User: The target is a DUF1318 domain-containing protein from Verrucomicrobiota.

Target sequence: MESIPRFPREGWLLCAIPIVLLGCSPTVRVTTPEPVRINVHMGVEVTEKQSVHAAPVSPEIAERRRLRSGEIQGLKNAGVIGEDRDGFLAVVNPPTDPSYKQFAEHVVQDENRDRLQLYMAQTKLQGKTFEEIQDEYARRWARRAFPGEYVQQPDGTWVRK

Starting minibinder: MSRDEEEDREMHEFALEMARRARGRSRSERKRILGEALEEIVRRSSSSNYERYYRELRRLINS

Every structure and binding verdict here comes from modelling the interface, not from measurement.

Consider L38V+S48G+Y50L in the binder. L38, on helix 2, rests against target L116, M120 and F130. Loop residue S48 has no lasting contact, and Y50, on helix 3, lies against target M120. Does this variant raise, lower, or preserve binding?

Expert: It lowers predicted binding sharply, so the starting design remains the baseline. The binder shifts: V38 keeps only target F130, G48 grazes target R113, and L50 meets target L116. Binder R27 also loses its salt bridge to target D86. The rearranged packing may fit less well, but no single substitution can be blamed.

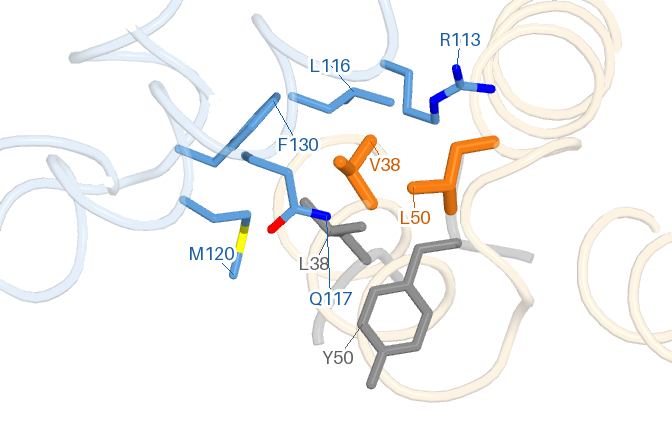
L38V and Y50L are shown near target R113, L116, Q117, M120 and F130, with old side chains gray, new ones orange and target residues blue. Throughout, dashed lines are the polar contacts of just the one model drawn; the text counts only contacts that most of the models share.

User: On helix 2, G35 only brushes target F130 and V42 only brushes target M120, which binder Y50 also contacts. Does G35T+V42I+Y50L show enhanced affinity over the baseline?

Expert: Yes, predicted affinity is greatly enhanced, and this variant becomes the baseline. In a shifted pose, T35 sits against target F130 and hydrogen-bonds to its backbone, I42 contacts target L116 and M120, and L50 lies along target R113 and Q117. Binder K31 gains a salt bridge to target E131, while binder R27 leaves target R85 and D86. The larger side chains at 35 and 42 plausibly fill space beside a hydrophobic patch, though the credit belongs to the set.

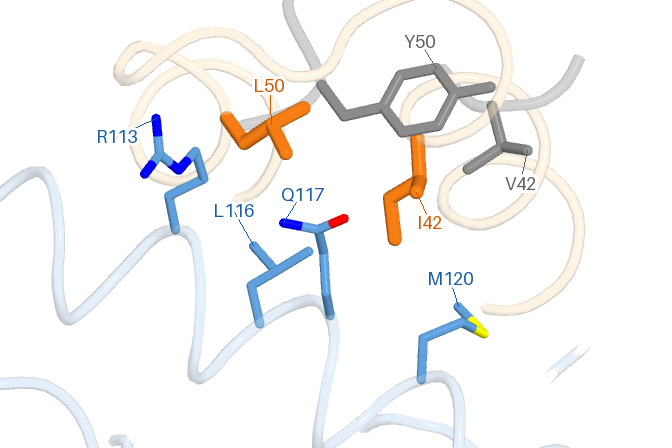
Y50L and V42I are shown with target R113, L116, Q117 and M120.

User: In this baseline, binder L34 contacts target E131, and L38 contacts target L116, M120 and F130. Binder E39 lies against target M120 and forms a salt bridge with target K124. Claim: L34V+L38G+E39D and the baseline bind about equally. True or false?

Expert: False; the variant is predicted to bind worse. D39 keeps the salt bridge, but V34 hardly reaches target E131 and G38 only skims target M120. Lost packing is a likely cause, and glycine may also loosen helix 2.

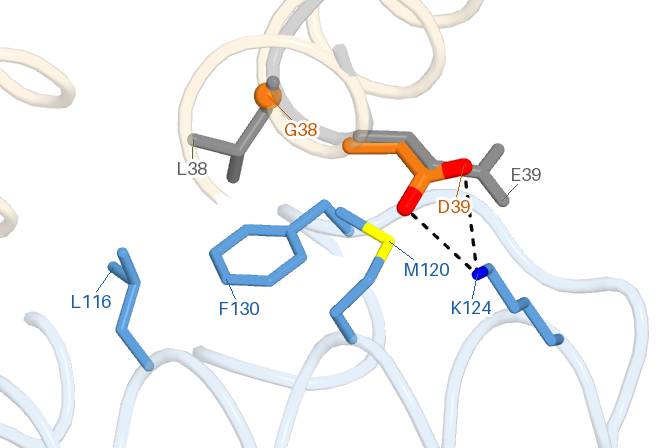
E39D and L38G are shown with target L116, M120, K124 and F130.

User: Consider R55S. R55, on helix 3, forms salt bridges with target D84 and D86. Does the substitution raise, lower, or preserve binding?

Expert: It lowers predicted binding greatly. S55 finds no stable partner and the binder moves, losing the hydrogen bond from T35 to target F130 and the salt bridge from K31 to target E131. The long, positive arginine seems to hold the pose by reaching an acidic patch that serine cannot.

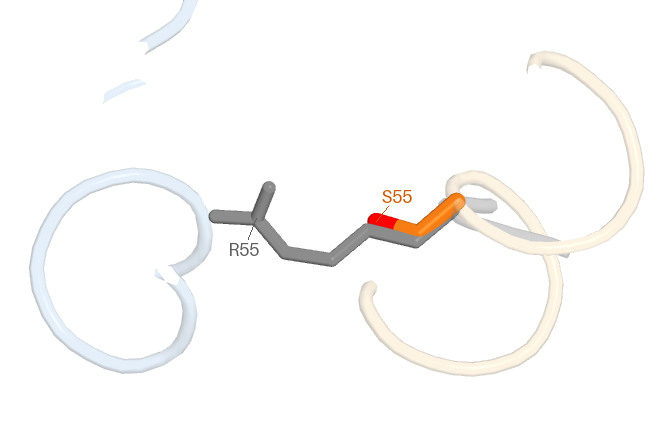
R55S is shown with the old binder laid onto the new pose and no target residue close enough to draw.

User: Binder E39 pairs with target K124, and R55 with target D84 and D86. Binder E51, on helix 3, rests on target F88 and hydrogen-bonds to target N112, near the like-charged D84. Does E39L+E51R+R55E show enhanced affinity over the baseline?

Expert: No, predicted affinity is greatly diminished. The variant has no reliable modelled placement, so its contacts are unknown. Glutamate at 55 would probably be repelled by the target's aspartates, and leucine at 39 cannot form a salt bridge, but these effects are not separated from that of E51R.

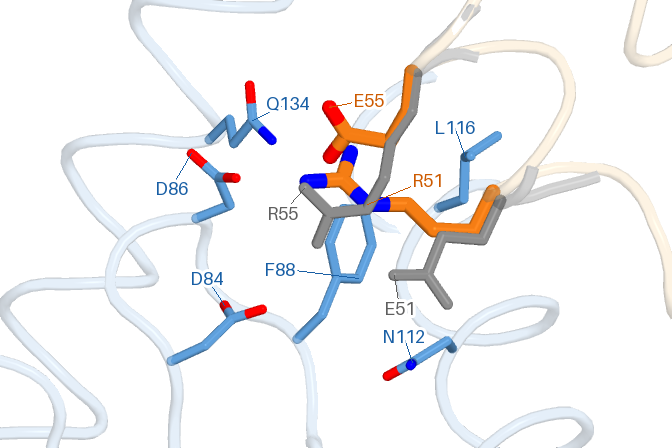
E51R and R55E are laid onto the baseline pose, with target D84, D86, F88, N112, L116 and Q134.

User: Binder I42 contacts target L116 and M120, loop residue S46 grazes target R113, and E51 engages target F88 and N112. Claim: I42S+S46F+E51D and the baseline bind about equally. True or false?

Expert: False; the variant is predicted to bind far worse. S42 scarcely reaches target M120, F46 has no consistent contact, and D51 lies against target R113 instead. The pose shifts, and binder T35 loses its hydrogen bond. Less hydrophobic bulk at 42 and a shorter reach at 51 could both contribute.

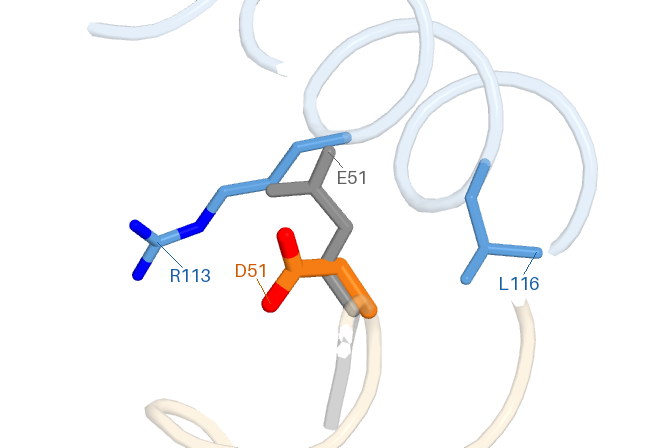
E51D is shown with target R113 and L116, the old binder laid onto the new pose.

User: Y54, on helix 3, nestles among target F88, L116, F130 and Q134, with a hydrogen bond to Q134. Consider Y54W. Does it raise, lower, or preserve binding?

Expert: It lowers predicted binding. W54 keeps those neighbours and adds target D86, but the hydrogen bond disappears, as does the salt bridge from binder K31 to target E131. The site appears to suit tyrosine's combination of a ring and a well-placed hydroxyl better than extra aromatic surface.

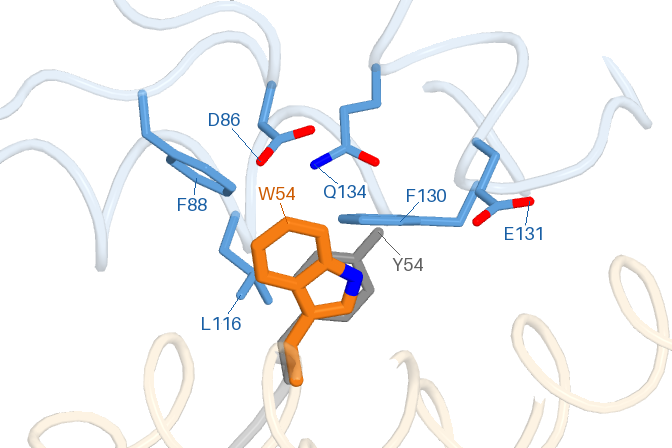
Y54W is shown with target D86, F88, L116, F130, E131 and Q134.

User: L34, on helix 2, leans on target E131. Does L34P show enhanced affinity over the baseline?

Expert: No, computed affinity is greatly diminished, and no dependable pose emerges. Proline lacks the backbone NH needed for helical hydrogen bonding, so it probably distorts the helix that presents binder T35, L38 and I42.

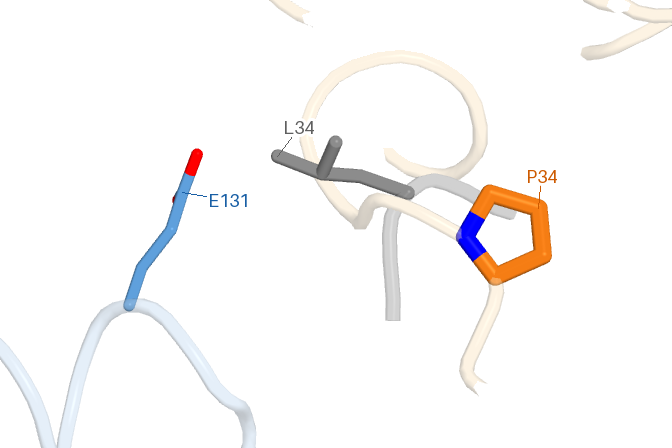
L34P is shown with target E131.

User: L34N replaces the same leucine beside target E131. Claim: this variant and the baseline bind about equally. True or false?

Expert: False; it is expected to bind worse. N34 makes only glancing contact with target E131, whose salt bridge passes from binder K31 to R58. Leucine probably covers the nonpolar stem of that glutamate better than polar asparagine does.

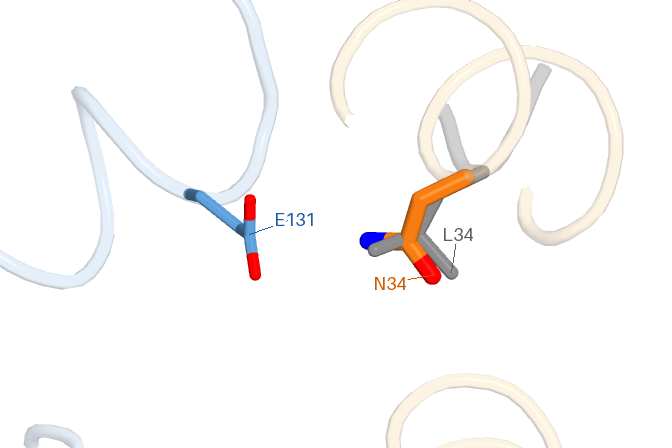
L34N is shown with target E131.

User: Consider K31L+L38V+R55L. K31, on helix 2, pairs with target E131; L38 contacts target L116, M120 and F130; and R55 pairs with target D84 and D86. Does this raise, lower, or preserve binding?

Expert: It lowers predicted binding steeply. L31 rests against target T129 and E131, V38 retains target M120 and F130, and L55 just brushes target D86. The lost salt bridges are the likeliest cause, in keeping with R55S.

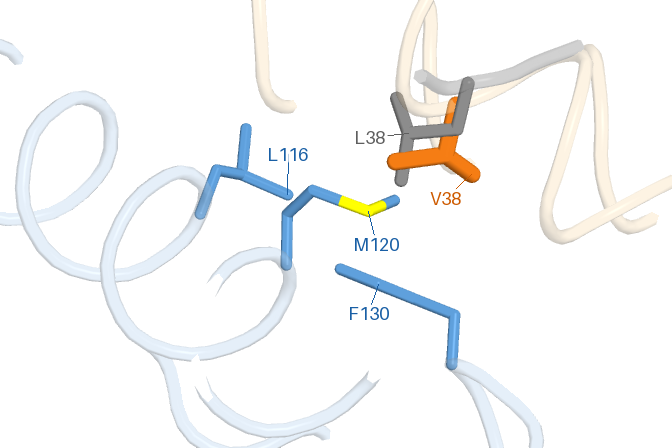
L38V is shown with target L116, M120 and F130.

User: Binder L38 faces target L116, M120 and F130. Does L38H show enhanced affinity over the baseline?

Expert: No, predicted affinity is much diminished, and the binder cannot be placed with confidence. A rigid, polar imidazole is presumably a poor match for this hydrophobic patch.

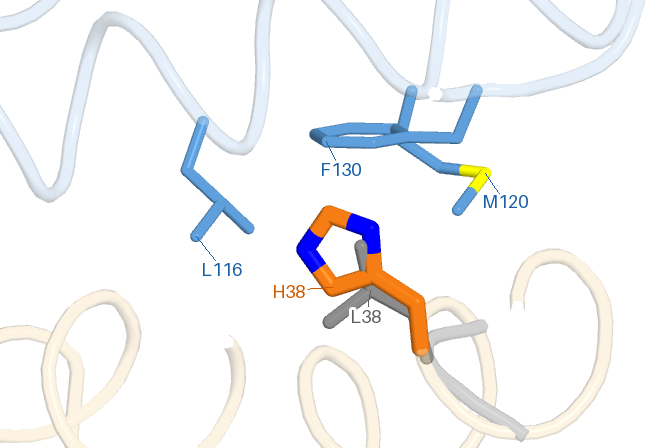
L38H is laid onto the baseline pose, with target L116, M120 and F130.

User: Binder L38 sits on that patch, while binder K31 and E39 pair with target E131 and K124, respectively. Claim: K31R+L38F+E39R and the baseline bind about equally. True or false?

Expert: False; predicted binding is far worse, with no trustworthy pose to inspect. Phenylalanine may crowd the patch, and arginine at 39 would put a positive charge beside target K124. Neither explanation is tested alone.

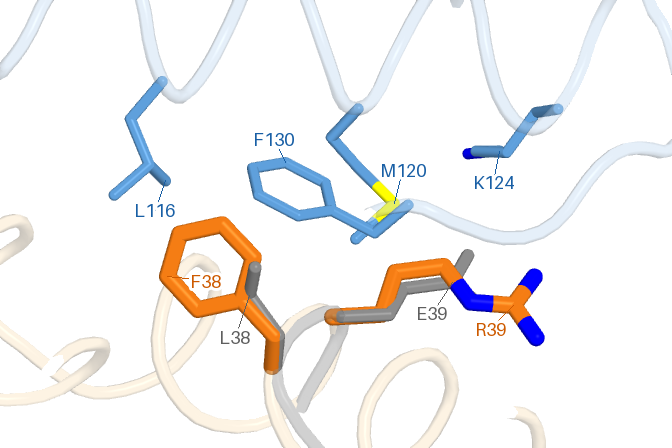
L38F and E39R are laid onto the baseline pose, with target L116, M120, K124 and F130.

User: Consider S46D, in the binder's loop, where serine lightly touches target R113. Does it raise, lower, or preserve binding?

Expert: It roughly preserves predicted binding, and the baseline keeps S46. D46 touches target R113 just as lightly and forms no salt bridge, so the added charge is probably too peripheral to matter.

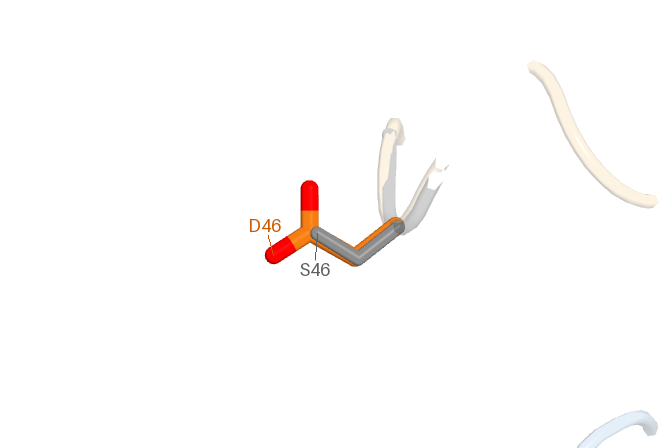
S46D is shown with no target residue close enough to draw.

User: Binder I42 contacts target L116 and M120, E51 engages target F88 and N112, and R58, on helix 3, forms a salt bridge with target D86. Does I42L+E51P+R58E show enhanced affinity over the baseline?

Expert: No, modelled affinity is greatly diminished, and the pose is uncertain. Proline may disturb helix 3 while removing the hydrogen bond to target N112, and E58 may repel target D86. The part played by I42L is unknown.

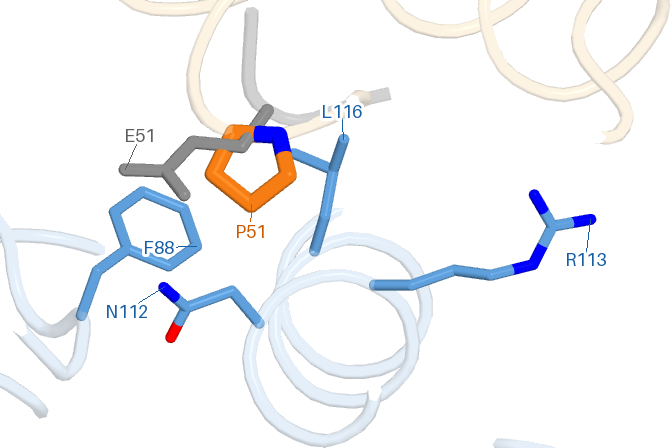
E51P is shown with target F88, N112, R113 and L116.

User: In the binder's loop, S47 skims target R113 and S48 rests against target Q109. N49, on helix 3, has no regular partner. Claim: S47T+S48G+N49K and the baseline bind about equally. True or false?

Expert: True, they are predicted to bind about equally, and the baseline stays. T47 and K49 make no persistent contact, G48 grazes target R113, and binder L50 picks up target L116. This stretch seems to contribute little to the interface.

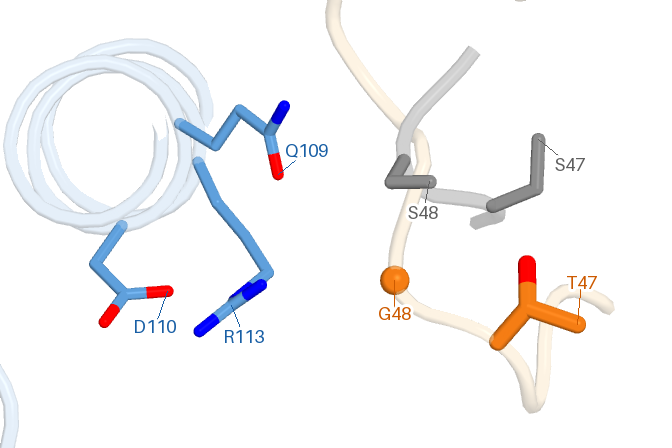
S48G and S47T are shown with target Q109, D110 and R113.

User: Consider L38V alone, replacing the leucine against target L116, M120 and F130. Does it raise, lower, or preserve binding?

Expert: It raises predicted binding, and the variant becomes the baseline. V38 keeps target M120 and F130 but gives up L116, so the contacts do not explain the gain. A compact hydrophobic side chain may simply fit more easily. The losses in the earlier variants containing L38V probably reflect the accompanying substitutions or a different background.

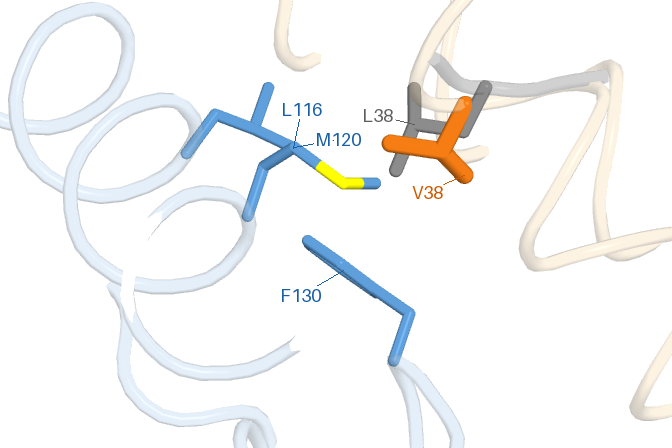
L38V is shown with target L116, M120 and F130.

User: Which design is best overall?

Expert: The best carries G35T+L38V+V42I+Y50L. It is predicted to bind far better than the starting design, with a confidently modelled interface.

Final sequence: MSRDEEEDREMHEFALEMARRARGRSRSERKRILTEAVEEIIRRSSSSNLERYYRELRRLINS

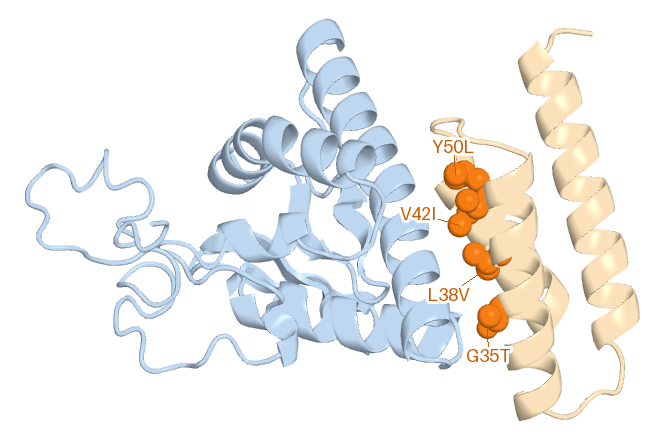
The final complex is shown with the target pale blue, the binder pale orange and side chains that differ from the start as orange spheres.

User: What does this target want from a binder?

Expert: On helix 2, the predictions favor moderately sized hydrophobic side chains against target M120 and F130: valine over leucine at 38, and isoleucine at 42. T35 adds a hydrogen bond to the backbone of target F130, though T35, I42 and L50 show their benefit only as a group. Alongside them, L34 covers target E131 and E39 pairs with target K124.

On helix 3, they favor arginine at 55 for target D84 and D86, and tyrosine at 54 for hydrophobic packing and a hydrogen bond to target Q134. Binder R58 pairs with target D86 and E51 hydrogen-bonds to target N112; both look worth keeping, although neither is changed alone.

The loop around binder positions 46 to 48 tolerates some change. The predictions disfavor proline in the contacting helices, asparagine at 34, histidine at 38, tryptophan at 54 and loss of R55. Combined variants also caution against glycine or phenylalanine at 38, serine at 42, and reversing the charges at 39, 55 or 58.